The target is a transcriptional regulator from Enterococcus faecalis, possibly just one domain of it.

Target sequence: MSVLILPTIRTNNFIDKEHLRKIKHLWEINTLKIETQFSKGGSIVCIYHSYQKDFKSDYSMTICEEELLDKYFDKSNYWWKTYEVEQENQLGLVETWLKIWMEEEQKIIRRVYDFDYAVYHSNGQIEIRIATVK

Starting minibinder: MKIKELIKILEKYVDENDSEKAMELVREVYRRAVEDNDPEALKMLDKILDRLFENNKELYFLFQQVIEAAYVKRRLKKFRKQ

In silico complex, binder last:
Amino acid sequence: MSVLILPTIRTNNFIDKEHLRKIKHLWEINTLKIETQFSKGGSIVCIYHSYQKDFKSDYSMTICEEELLDKYFDKSNYWWKTYEVEQENQLGLVETWLKIWMEEEQKIIRRVYDFDYAVYHSNGQIEIRIATVK
Amino acid sequence: MKIKELIKILEKYVDENDSEKAMELVREVYRRAVEDNDPEALKMLDKILDRLFENNKELYFLFQQVIEAAYVKRRLKKFRKQ
């Protein structure tokens, strides 16, 4: 098991007044990594992890190349649901997260809250991968 | 329509707790403020966020998600070959 040594922020969706500043900072410090990865046609992941409880509680975010995900996070313990983000919809990313939270509220999915990740492809496509109970 | 007028409409939707209309409008206001390099509009949005943080955590959450998504999309556009 590899210790996570990548830049990471800790935030909260509801009570952290610095949430947007921290997000912008995380993306800014990863600029060279993202540029290099996209130049190769590769993908970047934004990993949501170390949840205190659920999406309403404190959690951490880390950005890395897609191929590094498995070095730090073990996907094998869970089932995974993939949500494709509609690119033509200007609110597509937000509406996808709202769909995930609605499906959780309606018990359509049972989230684990170990880690989840969004995949940003170099061609502009985005998908969200949610860990669910087997 | 001028961005200050859009912000007044946004404040109306916030006061009415019309989250769907507020979400759509905050995205447009943020987009125009960034594209037009309008720091005064961004400051007005910051004041709205400060009020929501104190008075309406749910809408605060939604506005943050919309602004975060817009920021990320704009930033990544620089590196795409489209």
């Amino acid at each position: 098991m590899s210790v996570l040594i990548l830049p990471t922020i800790r935030t909260n969706n509801f009570i952290d007044k610095e949430h947007l500043r921290k997000i912008k900072h995380l993306w800014e410090i990863n600029t060279l990594k993202i540029e290099t990865q996209f130049s190769k046609g590769g993908s970047i992941v934004c990993i949501y992890h170390s949840y205190q409880k659920d999406f309403k509680s404190d959690y951490s975010m880390t950005i890395c190349e897609e191929e590094l995900l498995d070095k730090y996070f073990d996907k094998s313990n869970y089932w995974w649901k993939t949500y494709e983000v509609e690119q033509e919809n200007q609110l597509g990313l937000v509406e996808t997260w709202l769909k995930i939270w609605m499906e959780e509220e309606q018990k359509i999915i049972r989230r684990v809250y170990d880690f989840d990740y969004a995949v940003y492809h170099s061609n502009g496509q985005i998908e969200i991968r949610i860990a669910t109970v087997k | 329509m001028k961005i200050k007028e859009l912000i007044k409409i946004l404040e109306k939707y916030v006061d009415e707790n019309d989250s769907e209309k507020a979400m759509e409008l905050v995205r447009e206001v943020y987009r125009r403020a960034v594209e037009d390099n309008d720091p005064e509009a961004l400051k007005m949005l910051d004041k709205i966020l400060d009020r929501l943080f104190e008075n309406n955590k749910e809408l605060y959450f939604l506005f943050q998600q919309v602004i975060e998504a817009a920021y990320v999309k704009r930033r990544l556009k620089k590196f795409r070959k489209q």

Every structure and verdict here comes from computation, and no affinity has been measured.

We begin with Leu49Tyr + Tyr71Asp + Arg75Pro + Phe79Leu. The binder's Leu49 grazes the target's Leu20. In its fourth helix, Tyr71 hydrogen-bonds to target Glu28 and the Lys24 backbone, Arg75 lies against Trp27 and Glu28 while bonding to Thr31, and Phe79 covers Thr31, Ile34, Glu35 and Phe38.

The combination is predicted to be severely damaging, with no reliable binding arrangement. Proline probably disrupts the helix, and aspartate may repel target Glu28, though neither is tested alone. The starting design remains our parent sequence.

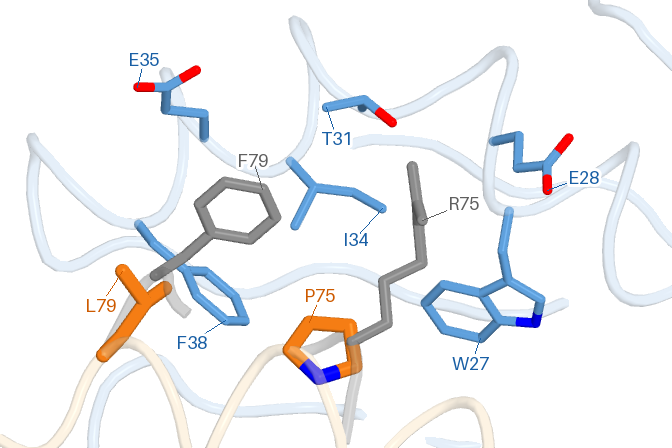
Phe79Leu and Arg75Pro are overlaid on the parent's pose near target Trp27, Thr31 and Phe38, with old side chains gray, new ones orange and target residues blue. In every panel, a dashed line is a polar contact in that particular model; the text follows the consensus of the predictions, so the two can differ.

Next comes Tyr60Trp + Tyr71Phe. Binder Tyr60 hydrogen-bonds to the backbone of target Asp16, and Tyr71 bonds to Lys24 and Glu28.

This pair is predicted to be neutral, so the parent sequence stays. Trp60 spreads over the target's Phe14, Asp16 and Lys17, and Phe71 rests on Lys24, Trp27 and Glu28. Aromatic packing may make up for the lost hydrogen bonds.

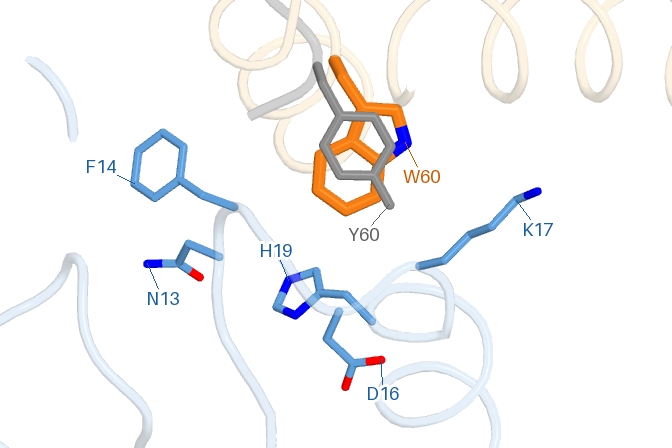
Tyr60Trp is shown with target Phe14, Asp16 and Lys17.

Now take Phe61Met + Leu62Phe + Gln64His + Val72Phe. Binder Phe61 nestles among target Asn13, Phe14, Phe55 and Trp101, and Leu62 brushes Leu98. Gln64 bonds to the Asn13 backbone and meets His19 and Leu20, while Val72 sits against Trp27 and Tyr120.

The prediction is strongly deleterious, and no convincing complex forms. Three new rings may overcrowd the contact face, particularly where the small valine sat, but we cannot separate their effects.

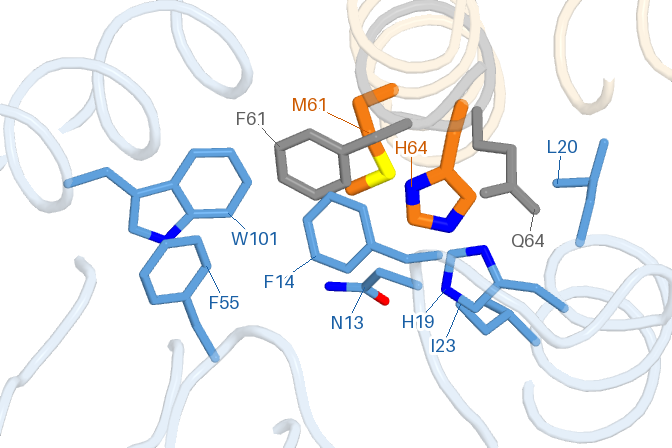
Gln64His and Phe61Met appear with target Asn13, His19 and Trp101.

Consider Leu62Ile + Tyr71Gly. Binder Leu62 only skims target Leu98, whereas Tyr71 both packs and hydrogen-bonds around Lys24 and Glu28.

These changes are predicted to be damaging. Neither new residue keeps a steady contact, and binder Arg75 loses its bond to target Thr31. Glycine is the likelier cause, since it removes a broad contact and tends to loosen helices.

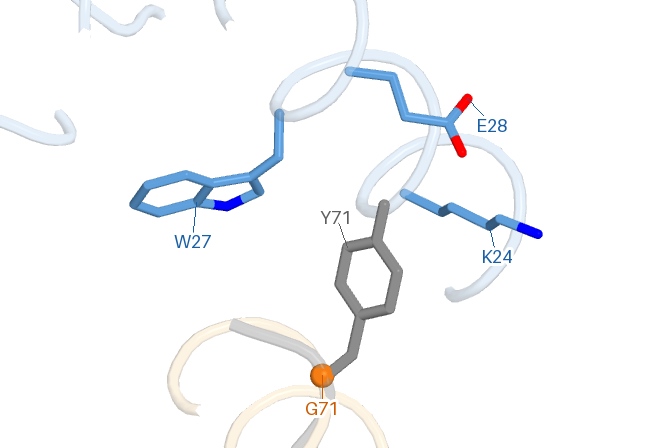
Tyr71Gly is drawn beside target Lys24, Trp27 and Glu28.

Another candidate carries Tyr30Arg + Leu49Glu + Ala69Gln + Arg80Glu. Binder Tyr30 and Leu49 lightly touch target Lys24 and Leu20, respectively. Ala69 faces Leu93, and Arg80 reaches Phe38, Asn123 and Gly124.

Here the set is predicted to be highly deleterious, leaving no trustworthy pose. Glutamine may not fit where alanine did, or charges at 30 and 49 may unsettle the binder's own core.

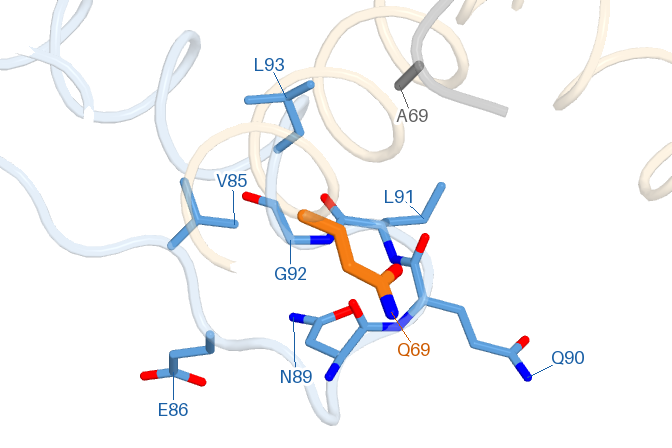
Ala69Gln is superimposed on the parent's pose near target Gln90, Leu91 and Leu93.

We turn to Tyr60Trp + Gln64Asn + Arg75Leu + Phe79Ile. Binder Tyr60 and Gln64 bond to the target backbone at Asp16 and Asn13, respectively. Arg75 bonds to Thr31, and Phe79 spans the helical surface from Thr31 to Phe38.

Together they are predicted to be advantageous, and all four enter the parent sequence. Trp60 covers target Phe14, Asp16 and Lys17, and Asn64 keeps His19 and Leu20. Leu75 leans on Trp27, while Ile79 retains Thr31, Ile34 and Glu35. Several hydrogen bonds disappear, although binder Arg80 gains one to the target's His121 backbone. Better-fitting nonpolar surfaces may explain the gain, but no single change can claim it.

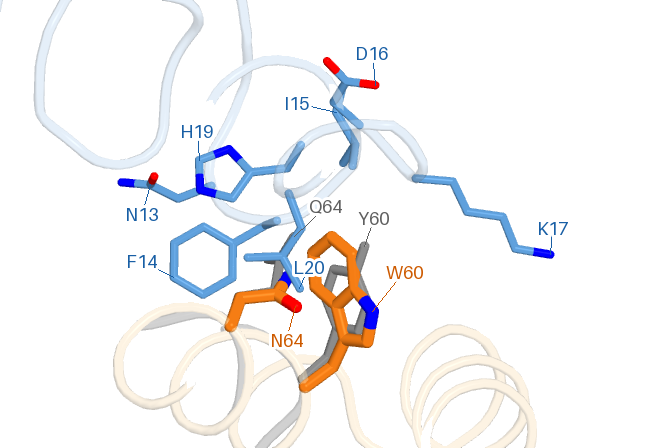
Tyr60Trp and Gln64Asn are shown along the target stretch from Asn13 to Leu20.

On this parent sequence we try Gln65Met + Ala70Glu. Binder Gln65 lies against target Val94 and Trp101, and Ala70 has no lasting partner.

The pair is predicted to be beneficial, and both changes are carried forward. Met65 keeps those neighbors and adds Trp97, while binder Lys73 gains a bond to the target's Gln90 backbone. A flexible, nonpolar side chain plausibly suits this greasy patch better than an amide. Glu70 makes no steady target contact, but could contribute indirectly.

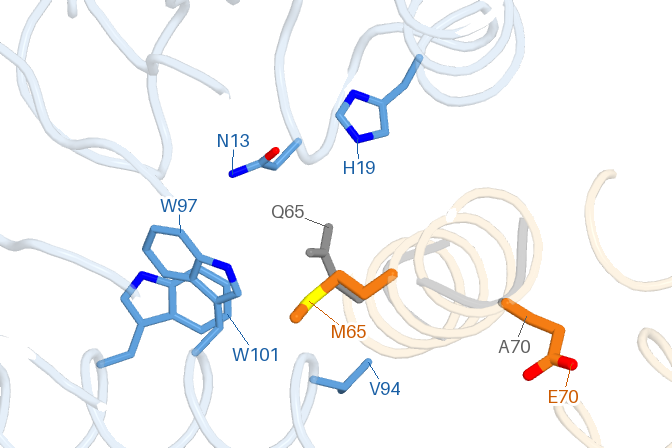
Gln65Met and Ala70Glu appear with target Val94, Trp97 and Trp101.

What about Phe53Tyr + Val72Ile? Binder Phe53, in the third helix, rests on target Ile15 and Lys17, and Val72 meets Trp27 and Tyr120.

They are predicted to be tolerated, leaving the parent sequence in place. Tyr53 adds a hydrogen bond to the Ile15 backbone, and Ile72 keeps the valine's partners. The new bond may merely replace one to water.

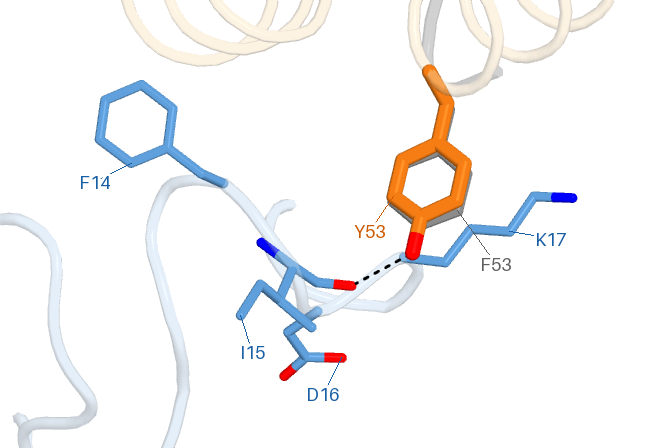
Phe53Tyr is pictured beside target Ile15 and Lys17.

A related candidate is Phe53Tyr + Tyr71Phe. Binder Phe53 again starts on target Ile15 and Lys17, while Tyr71 contacts Lys24 and bonds to Glu28.

The predicted effect is neutral, and neither is kept. Tyr53 makes its backbone bond again, and Phe71 loses the Glu28 bond but still packs against both residues. At 71, the ring seems to matter more than the hydroxyl.

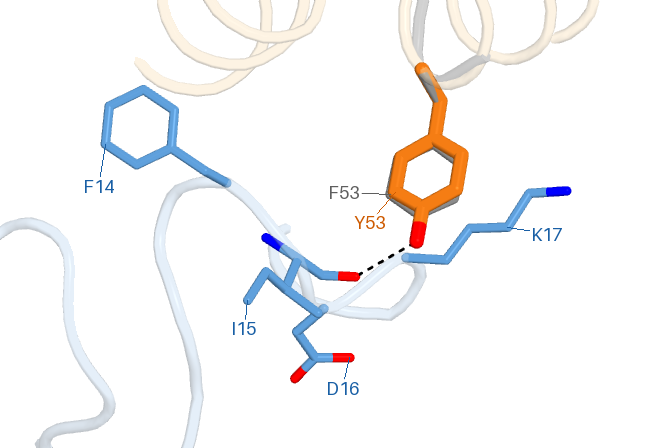
Phe53Tyr is shown against the target loop from Phe14 to Lys17.

Then we have Arg31Glu + Val72Ile. Binder Arg31, in the second helix, has no regular target partner, and Val72 touches target Trp27 and Tyr120.

This candidate is predicted to be tolerated, without displacing the parent sequence. Glu31 also stays clear of the target and Ile72 keeps both contacts, though binder Lys73 loses its backbone bond to Gln90. The charge reversal probably lies too far from the interface to matter.

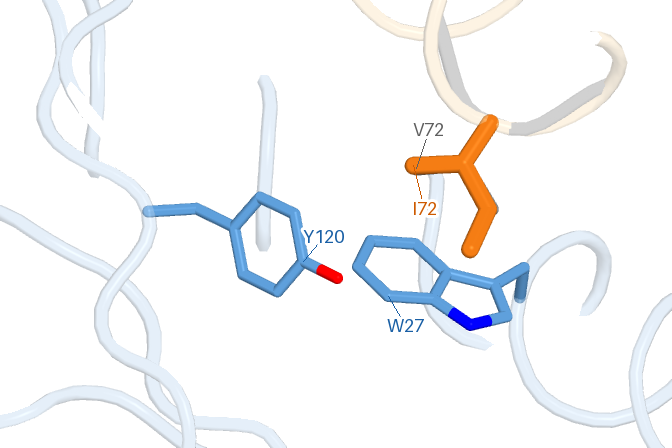
Val72Ile is drawn with target Trp27 and Tyr120.

Now look at Val72Leu + Leu76Phe. Both binder residues contact target Trp27 and Tyr120, and Leu76 also meets Phe38.

The changes are predicted to be neutral and are left behind. Leu72 keeps its partners and Phe76 additionally reaches Ile34. Meanwhile, binder Leu75 leaves Trp27 and Tyr71 loses its Glu28 bond, so the added bulk may simply trade one contact for another.

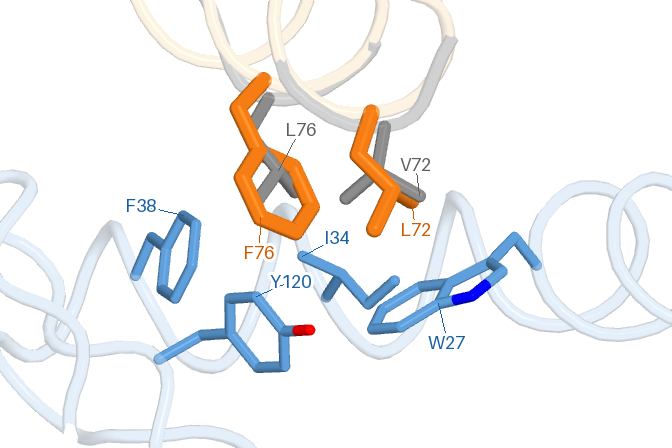
Leu76Phe and Val72Leu appear among target Trp27, Ile34, Phe38 and Tyr120.

Next is Glu24Met + Asp50Trp + Phe61Ile + Tyr71Glu. Binder Glu24 grazes target Leu91, and Asp50 forms a salt bridge with Lys17. Phe61 touches Asn13, Phe14 and Trp101, and Tyr71 lies across Lys24 and Glu28.

This group is predicted to be deleterious. Met24 settles on Leu91 and Trp50 on Lys17, but the salt bridge goes, Ile61 loses Asn13, and Glu71 retains only Lys24. Swapping a ring for an acid beside target Glu28 is a plausible cause, consistent with the aspartate candidate.

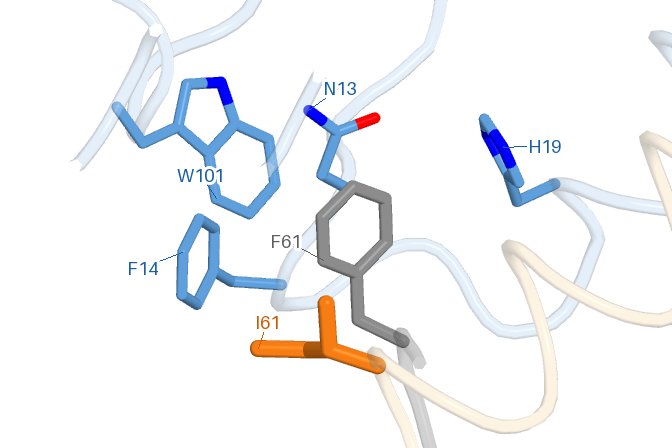
Phe61Ile is shown with target Asn13, Phe14 and Trp101.

Near the binder's end, we try Leu76Ile + Arg80Glu. Leu76 contacts target Trp27, Phe38 and Tyr120, while Arg80 touches Phe38 and bonds to the backbone of His121 and Ser122.

Both together are predicted to be tolerated, and the parent sequence stands. Ile76 loses Trp27, and Glu80 only brushes Ser122. The arginine's bonds thus look dispensable, perhaps because water competes for them at this edge.

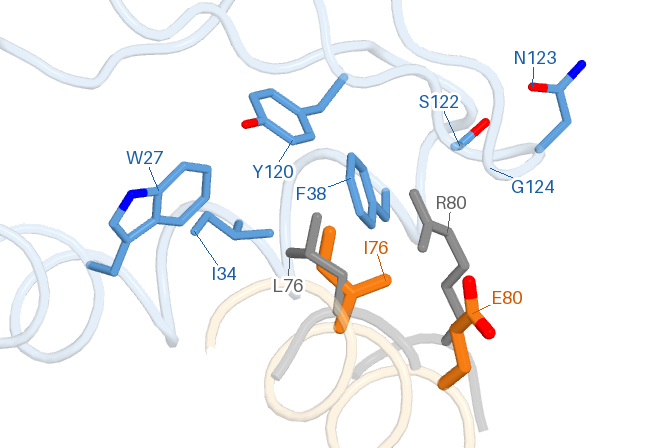
Leu76Ile and Arg80Glu are pictured near target Phe38, Tyr120 and Ser122.

Take Glu24Asp + Glu58Leu + Glu68Asn + Ala69Gly. Binder Glu24 and Glu58 skim target Leu91 and Phe14, respectively. Glu68 rests on Ile23, and Ala69 lightly touches Leu93 and Val94.

The predicted result is damaging. Only Gly69 loses its partners, so the contacts explain little. Glycine, asparagine and aspartate all favor helices less than the residues they replace, which may weaken the scaffold.

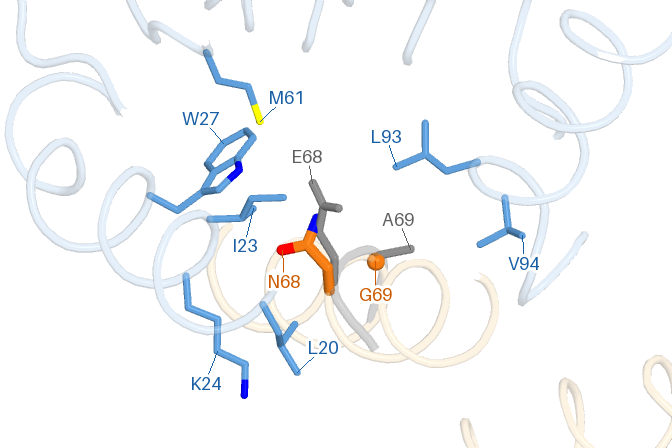
Glu68Asn and Ala69Gly appear with target Ile23, Leu93 and Val94.

We move to Met23Val + Val72Tyr. Binder Met23 reaches from the second helix to target Leu91 and Leu98, and Val72 sits against Trp27 and Tyr120.

This pair is predicted to be severely deleterious. Val23 loses Leu98. Tyr72 extends to target Ile126, but binder Val66, Leu75 and Leu76 each lose a partner. The ring may wedge the helix out of place, which would fit the phenylalanine candidate too, although the shorter residue at 23 could share the blame.

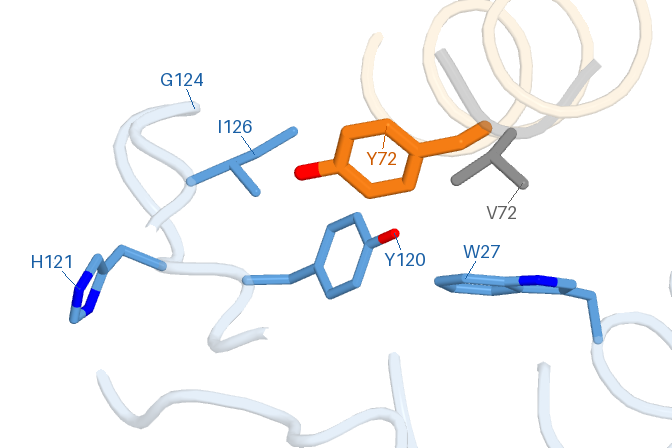
Val72Tyr is drawn with target Trp27, Tyr120 and Ile126.

Consider also Asp50Asn + Phe53Ala + Lys57Gln + Phe61Met. Binder Asp50 pairs with target Lys17, Phe53 covers Ile15 and Lys17, Lys57 grazes Phe14, and Phe61 meets Asn13, Phe14 and Trp101.

The set is predicted to be neutral and is not adopted. Met61 preserves all three contacts. Asn50 lets go, and Ala53 and Gln57 make only glancing contact, but binder Glu54 takes over the Lys17 salt bridge. That substitute partner may help make this region forgiving.

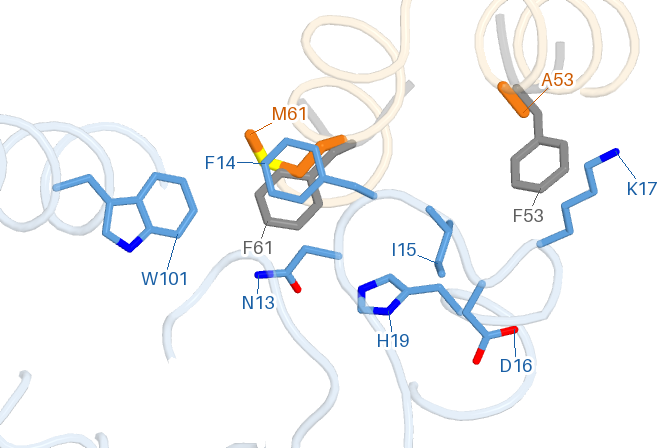
Phe61Met and Phe53Ala are shown near target Phe14, Lys17 and Trp101.

The best design overall therefore carries Tyr60Trp + Gln64Asn + Gln65Met + Ala70Glu + Arg75Leu + Phe79Ile. It is predicted to improve on the start, with a confidently modelled interface.

Final sequence: MKIKELIKILEKYVDENDSEKAMELVREVYRRAVEDNDPEALKMLDKILDRLFENNKELWFLFNMVIEAEYVKRLLKKIRKQ

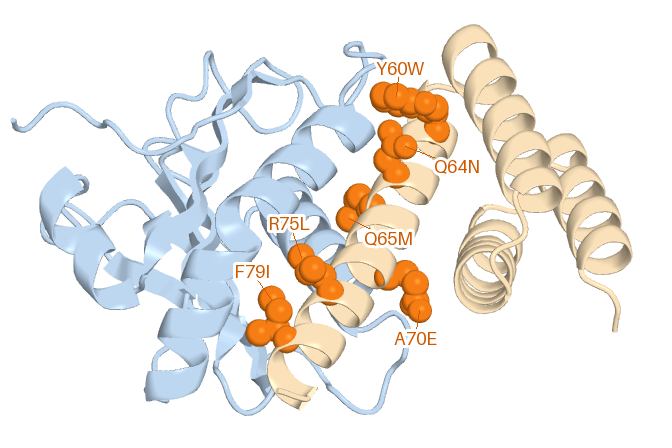
The whole final complex has the target in pale blue, the binder in pale orange and side chains that differ from the start as orange spheres.

So what does this target want? The predictions favor an intact fourth helix with a largely nonpolar face, supported by binder Met23 on target Leu91 and Leu98. At one end, the best design places Trp60 over the target's Phe14 loop, phenylalanine at 61 (methionine also serves) against Trp101, a compact Asn64 by His19, and Met65 on Val94, Trp97 and Trp101. Further along, the predictions favor alanine at 69, an aromatic ring at 71, and valine, isoleucine or leucine at 72 against target Trp27 and Tyr120. Hydrophobic residues at 75, 76 and 79 cover the target helix from Trp27 to Phe38. Binder positions 31, 53 and 80 appear permissive, and extra hydrogen bonds do not reliably help.

The features to avoid, each inferred from combined changes, are proline or glycine within the fourth helix, an acid at 71, a ring at 72, and possibly a long side chain at 69 or a short one at 23.